# Designing a minibinder for a DUF1904 protein

The target is a DUF1904 domain-containing protein from Bacillales.

Target sequence: MPYIRFTGFETSLLQKIAVTLVDRFAAIVNIPHEIIKIEKTAIEPILNSPQSVEIQMFQRDQQTHDAIALMIHTLLQEHGCPSAHIYYNLLSPALYYKGGVPLNQIPKKSSAVHS

Starting binder: GSSSEEDAALFEQIFVALLRLLFPSDEELAASMLRSFRRQAGSMSDDDLQQFMWYVMADSDSPPPPEAQEAMQLVANGDYEAARDILQDALRRQ

Backbone model:
Amino acid sequence: MPYIRFTGFETSLLQKIAVTLVDRFAAIVNIPHEIIKIEKTAIEPILNSPQSVEIQMFQRDQQTHDAIALMIHTLLQEHGCPSAHIYYNLLSPALYYKGGVPLNQIPKKSSAVHS
Amino acid sequence: GSSSEEDAALFEQIFVALLRLLFPSDEELAASMLRSFRRQAGSMSDDDLQQFMWYVMADSDSPPPPEAQEAMQLVANGDYEAARDILQDALRRQ
Repeated sequence: MPYIRFTGFETSLLQKIAVTLVDRFAAIVNIPHEIIKIEKTAIEPILNSPQSVEIQMFQRDQQTHDAIALMIHTLLQEHGCPSAHIYYNLLSPALYYKGGVPLNQIPKKSSAVHS
Repeated sequence: GSSSEEDAALFEQIFVALLRLLFPSDEELAASMLRSFRRQAGSMSDDDLQQFMWYVMADSDSPPPPEAQEAMQLVANGDYEAARDILQDALRRQ
């Protein structure tokens, strides 16, 4: 995490922009390039299926989210994709699990035997 | 009077100890994360520190160590020296 997932895009386009996207995302969010995941979501469009970008990350301030979304929009526009719908999937560290343990949990201490 | 530079030193000590605890065998990744942290060190809030800590914990292959979880809560409460100490103590026990 984070993940940036593209739906309705060609793989060749995503390969062309991936390094630039990661560099700019990392600069806005101030995280290492190596942990930013770029993925393509394979779907079969049935009806009213625009190109879309899902940004899965921990919540930051609104200004950071606006800056990321503008950067992605501008980059896609430069590559012939001006109409993508961009939206967030904001996760909580308390609900993000590694080995069955959430990232944001204080280890429980037993206090029930004081009396 | 204490300044933001004293907090920045504590924040770096916390982050370095956490990286060594989480990525003992992956020096290249840890070094990259530390470089990203250092670009923000002069203006970093405790919220920024918590974000860096969450992302490195999320990227680790192992469950969060109890000391890392406790350090997160200490940082959230402004107890930066205690957060550094618990992480450094855990690192010494490795």

Every structure and binding effect here is a computed estimate, which only experiments could confirm.

## Around the target's Ile35

We begin by giving the binder tryptophan in place of Met33 and methionine in place of Glu70. Computed binding goes up, and this becomes our template, the best design so far. Met33 rests on the target's Pro32, while the broader tryptophan also covers Ile31 and Ile35, plausibly burying more nonpolar surface. Position 70 makes no lasting contact, and the binder's Asp59 loses its salt bridge to the target's Lys37.

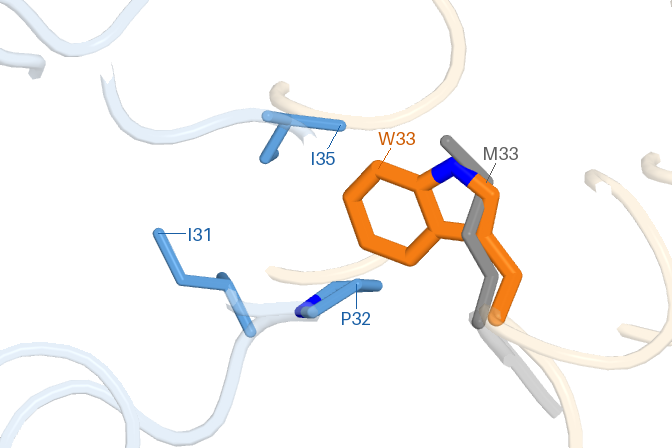
Tryptophan in place of Met33 beside Ile31, Pro32 and Ile35, with the old side chain gray, the new one orange and target residues blue. Dashes in these pictures mark polar contacts in a single prediction; the text follows the consensus of the predictions, so the two can differ.

Next come glutamate in place of Asp59 and aspartate in place of Pro63. The design is predicted to bind better, and we keep both. Where Asp59 only grazes the target's Ile35, the longer glutamate lies against it and restores the bridge to Lys37. Asp63 gives up proline's contact with the target's Val101 but hydrogen-bonds to the backbone of Gly99. Either could explain the gain.

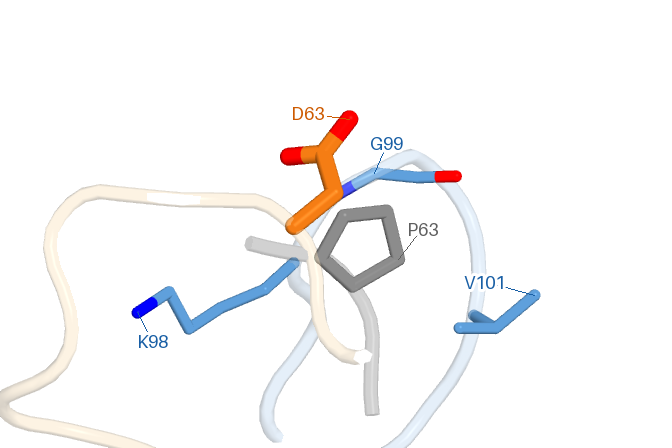
Aspartate in place of Pro63, with the target's Lys98, Gly99 and Val101.

## Helix 4 and the binder's central helices

Now take glycine in place of Gln69 and aspartate in place of Asn77. Computed binding goes down, so the template stands. Glycine abandons glutamine's contact with the target's Val101 and may also loosen the helix. Asp77 merely brushes the target's Lys108.

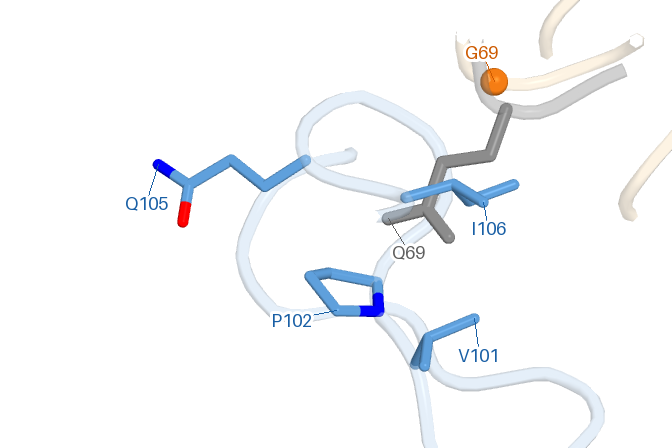
Glycine in place of Gln69, near the target's Val101, Pro102, Gln105 and Ile106.

With phenylalanine in place of Trp33 and aspartate in place of Tyr55, predicted binding is about level, and the template stays. Tyr55 nestles among the target's Met1, Pro2, Ile35 and Phe58, hydrogen-bonding to the Phe58 backbone. In a shifted pose, Asp55 instead bonds to the Met1 backbone and pairs with Arg60, which may compensate for the missing ring. Phe33 still covers the target's Pro32 and Ile35.

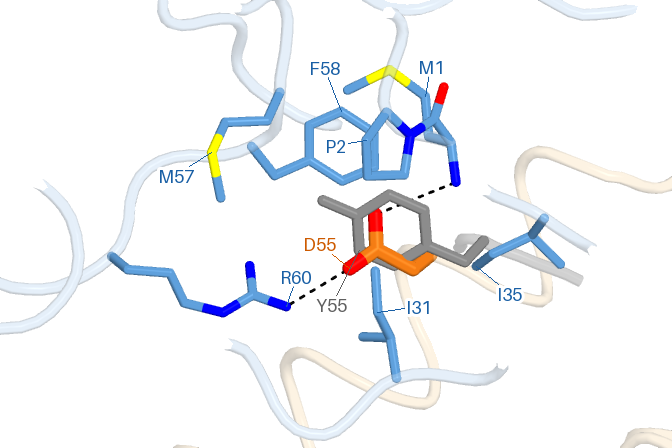
Aspartate in place of Tyr55, among target residues including Met1, Ile35, Phe58 and Arg60.

Valine in place of Gln40 and arginine in place of Glu59 bring a large predicted loss. The complex cannot be modelled reliably, so we reason from the template. Valine cannot make Gln40's hydrogen bond to the target's Asn30, and arginine would probably repel Lys37, the target residue that glutamate attracts.

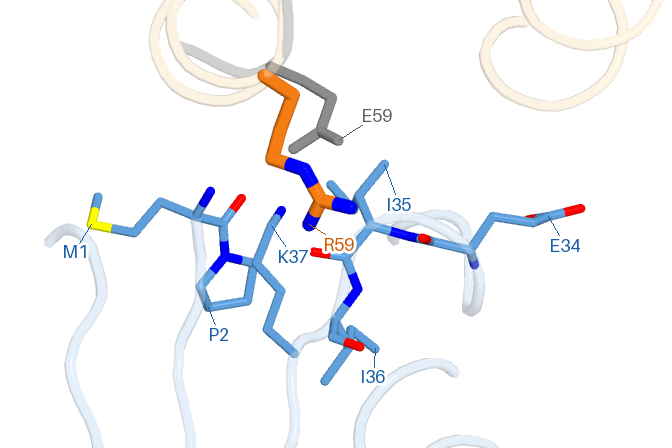
Arginine in place of Glu59, laid onto the template's pose near the target's Ile35 and Lys37.

We return to the template for asparagine in place of Gln51, aspartate in place of Glu59 and glutamate in place of Met70. This design is predicted to bind worse. Asn51 still bonds to the target's Arg60 but misses the Gln59 backbone. Asp59 keeps its partners, position 70 stays out of contact, and the binder's Met57 loses a backbone bond to the target's Lys98.

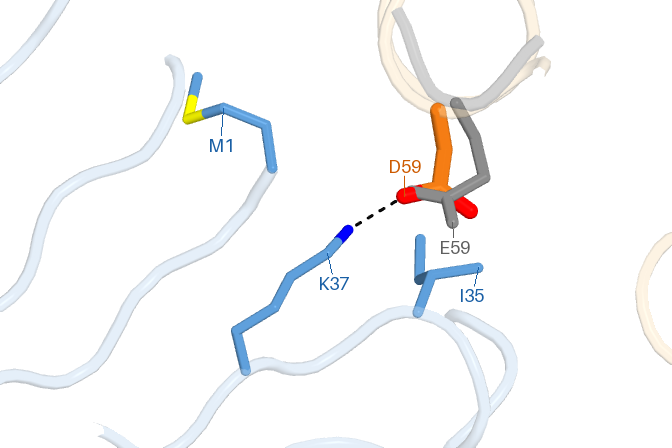
Aspartate in place of Glu59, with the target's Met1, Ile35 and Lys37.

Try histidine in place of Ser32 and tyrosine in place of Gln69, and computed binding goes down. His32 preserves serine's hydrogen bond to the target's Glu34. Tyr69 spreads beyond the target's Val101 to Leu103, Gln105 and Pro107, and bonds to the Lys98 backbone, while the binder's Met57 loses its own bond there. The contacts do not readily explain this result.

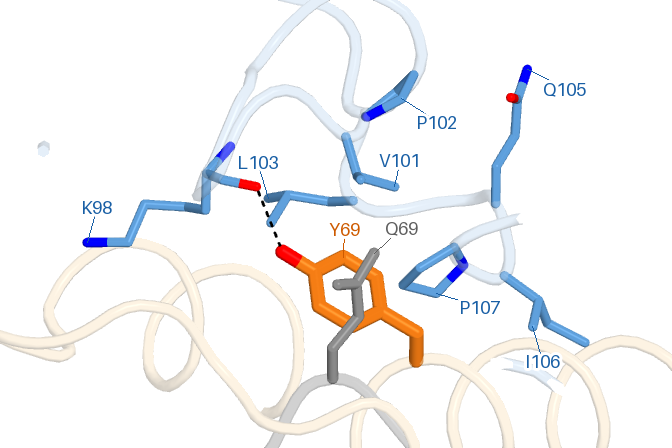
Tyrosine in place of Gln69, along the target loop from Lys98 to Pro107.

## Helix 3 and its neighbours

The next design has phenylalanine in place of Tyr55, valine in place of Ser60 and glutamate in place of Asp63. It is predicted to bind far worse. Lacking a hydroxyl, Phe55 cannot bond to the target's Phe58 backbone, and Glu63 drops the bond to Gly99. Val60 retains its backbone link to the target's Lys98, though the binder's Met57 does not. These polar losses may add up.

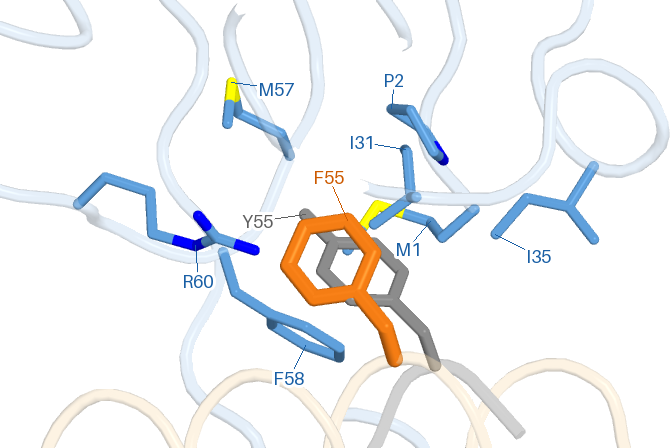
Phenylalanine in place of Tyr55, among target residues including Met1, Pro2, Ile31 and Phe58.

Phenylalanine in place of Tyr55, this time with methionine in place of Gln69, gives a predicted loss. The pose moves: the ring leaves the target's Met1, Pro2 and Ile35 to sit against Phe58 and Arg60, and Met69 trades Val101 for Gln105, Ile106 and Pro107. The binder's Gln51 loses its hydrogen bonds. Perhaps the tyrosine hydroxyl helps hold helix 3 in position.

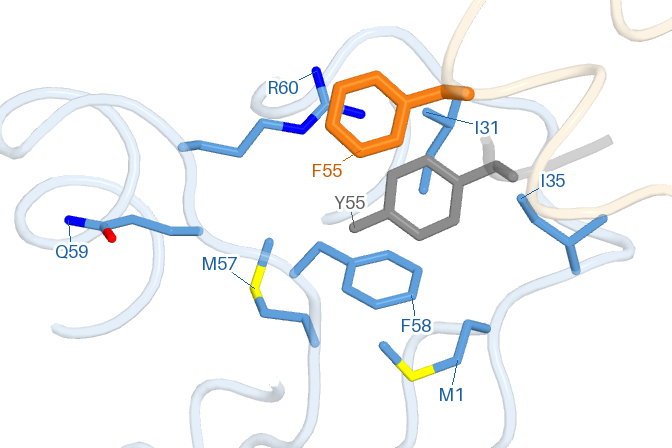
Phenylalanine in place of Tyr55, with target residues including Phe58, Gln59 and Arg60.

Here are glycine in place of Ser36, asparagine in place of Gln51 and aspartate in place of Glu59. Computed binding goes down. The shorter residues at 51 and 59 keep their target partners this time. Gly36, however, only skims the target's Asn30, where serine makes a backbone hydrogen bond and also touches Ile31. That thinner contact is one possible cause.

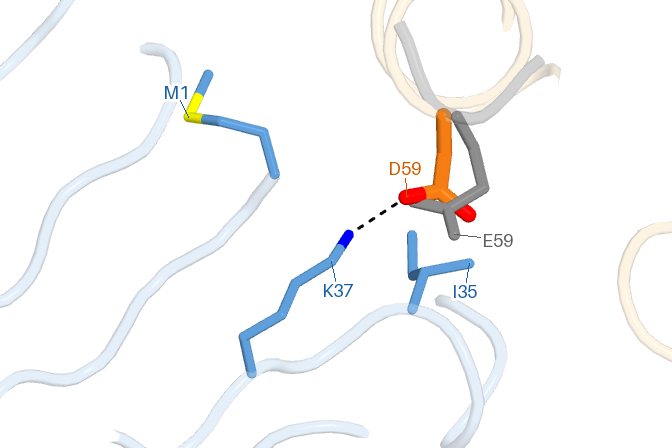
Aspartate in place of Glu59, beside the target's Met1, Ile35 and Lys37.

Asparagine in place of Ser32 and isoleucine in place of Glu59 produce a large predicted loss. Asn32 lets go of the target's Pro32 and Glu34. Ile59 still touches the target's Ile35 but has no charge to offer Lys37, so nonpolar contact alone seems a poor substitute.

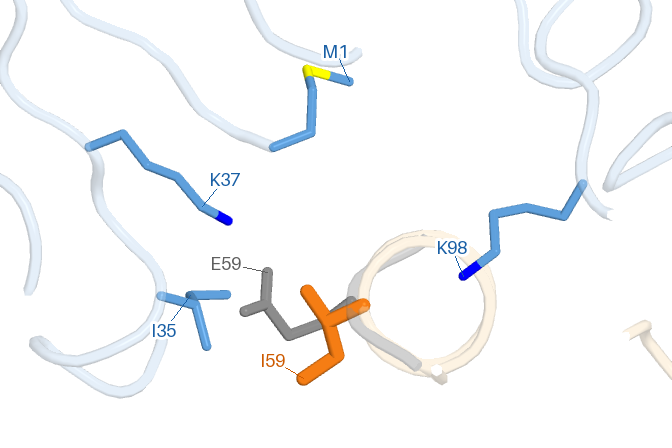
Isoleucine in place of Glu59, with the target's Met1, Ile35, Lys37 and Lys98.

## From the target's Asn30 to its Pro93 and beyond

Consider tyrosine in place of Trp33, threonine in place of Ser36 and phenylalanine in place of Trp54. The design is predicted to bind worse. Both rings keep their target partners, Pro32 and Ile35 for position 33 and Phe58 and Pro93 for position 54, though smaller rings may cover them less fully. Thr36 gains the target's Pro32, but the binder's positions 36 and 39 lose their hydrogen bonds to Asn30.

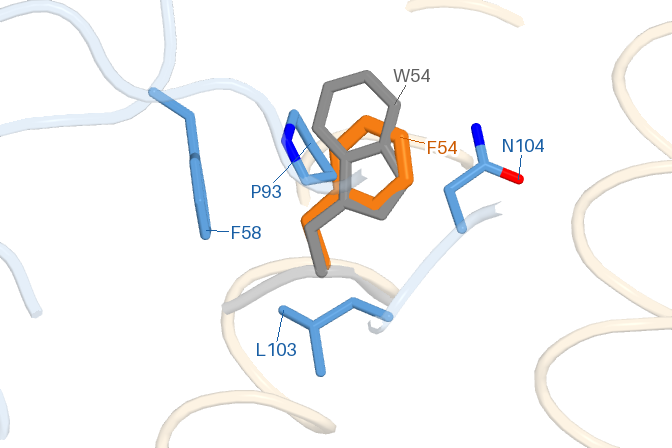
Phenylalanine in place of Trp54, with the target's Phe58, Pro93, Leu103 and Asn104.

Then we have valine in place of Ser36, phenylalanine in place of Gln69 and glutamate in place of Ala82. The result is a predicted gain, and all three enter the template. Val36 exchanges the bond to the target's Asn30 for nonpolar contact across Asn30, Ile31 and Pro32. Phe69 extends from the target's Val101 to Lys98, Pro102 and Leu103, while Glu82 stays clear of the interface. Better nonpolar fit may be responsible, but threonine and tyrosine reach similar surfaces in designs that fare worse, so reach alone is not enough.

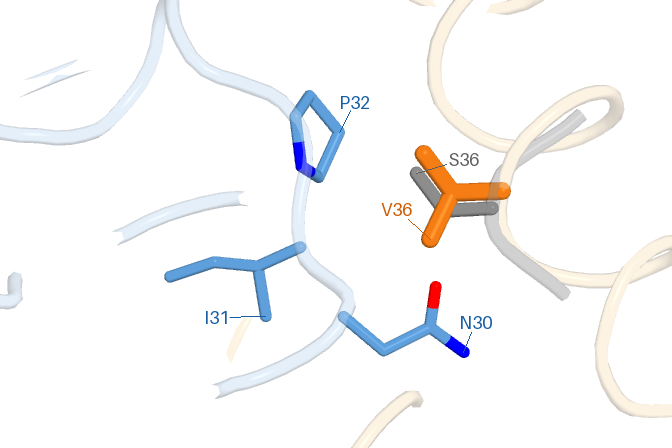
Valine in place of Ser36, against the target's Asn30, Ile31 and Pro32.

## The target's Arg60 and Lys98

On this template, aspartate in place of Gln51 and aspartate in place of Pro64 make computed binding go down. They form salt bridges with the target's Arg60 and Lys98, respectively. But Gln51's hydrogen bond to the target's Gln59 backbone disappears, and the binder's Asp63 leaves Gly99. The new charge pairs apparently fail to repay what they displace.

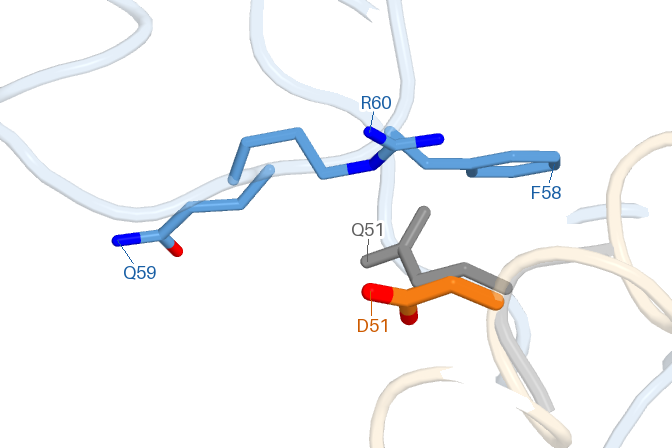
Aspartate in place of Gln51, with the target's Phe58, Gln59 and Arg60.

A design with phenylalanine in place of Trp54, aspartate in place of Tyr55 and phenylalanine in place of Glu59 is predicted to bind worse. Phe54 keeps tryptophan's partners. Asp55 pairs with the target's Arg60 but surrenders tyrosine's contacts, without its earlier bonds to Met1. Phe59 touches the target's Ile35 and forfeits the Lys37 bridge, which probably adds to the cost.

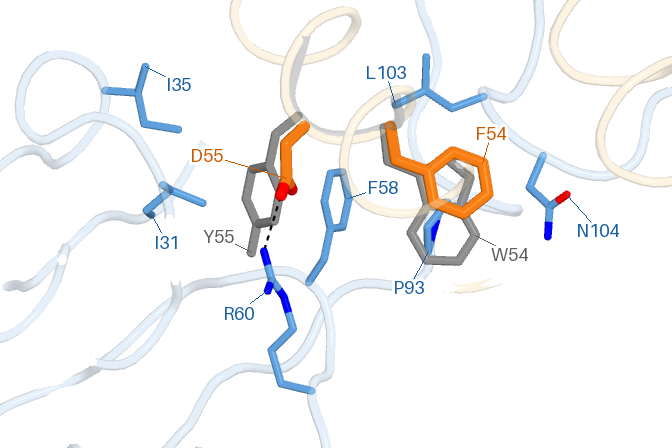
Aspartate in place of Tyr55 and phenylalanine in place of Trp54, near target residues including Phe58, Arg60 and Pro93.

Alanine in place of Asp47, asparagine in place of Gln51 and proline in place of Asp63 give a predicted loss. Position 47 has no lasting target contact either way. Asn51 misses the target's Gln59 backbone, and Pro63 touches Gly99 without hydrogen-bonding to it. Either missing bond could matter.

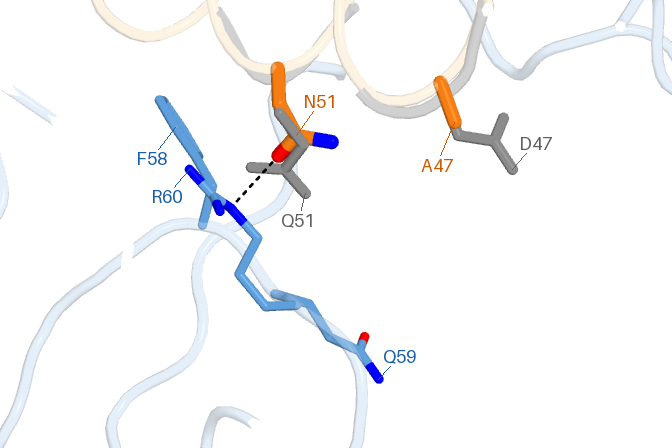
Asparagine in place of Gln51 and alanine in place of Asp47, near the target's Phe58, Gln59 and Arg60.

## The whole interface

The best design overall carries Trp33, Val36, Glu59, Asp63, Phe69, Met70 and Glu82. It has a confidently modelled interface and is predicted to bind far better than the starting binder.

Final binder: GSSSEEDAALFEQIFVALLRLLFPSDEELAASWLRVFRRQAGSMSDDDLQQFMWYVMAESDSDPPPEAFMAMQLVANGDYEEARDILQDALRRQ

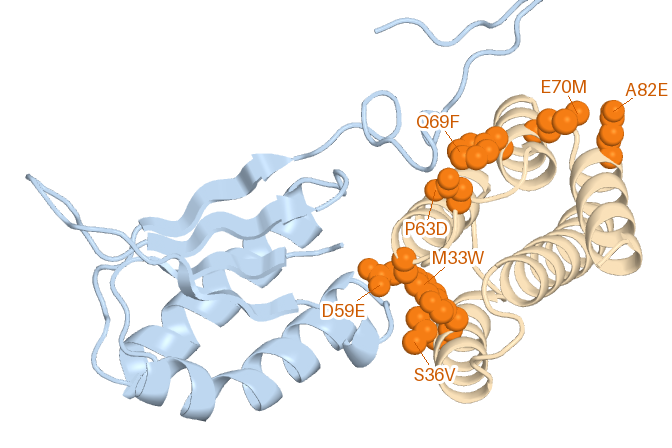
The final complex, with the target pale blue, the binder pale orange and side chains that differ from the start as orange spheres.

So what does this target want? Replacements always arrive in groups, so individual credit remains an inference. The predictions favor nonpolar cover from the binder's Trp33 and Val36 over the target's Asn30 to Ile35 stretch, Trp54 against Phe58 and Pro93, and Phe69 along Lys98 to Leu103. At binder position 55 they favor tyrosine, combining a ring with a hydrogen bond, although aspartate is tolerated in one shifted pose.

They also favor well-placed polar groups: the binder's Glu59 facing the target's Lys37, Gln51 reaching Gln59 and Arg60, and Asp63 at Gly99, with Ser32 and Gln40 retained opposite Glu34 and Asn30. They discourage a positive or nonpolar residue at binder position 59, phenylalanine at 55, shorter side chains at 51, glycine at 36 or 69, and new salt bridges that displace existing hydrogen bonds.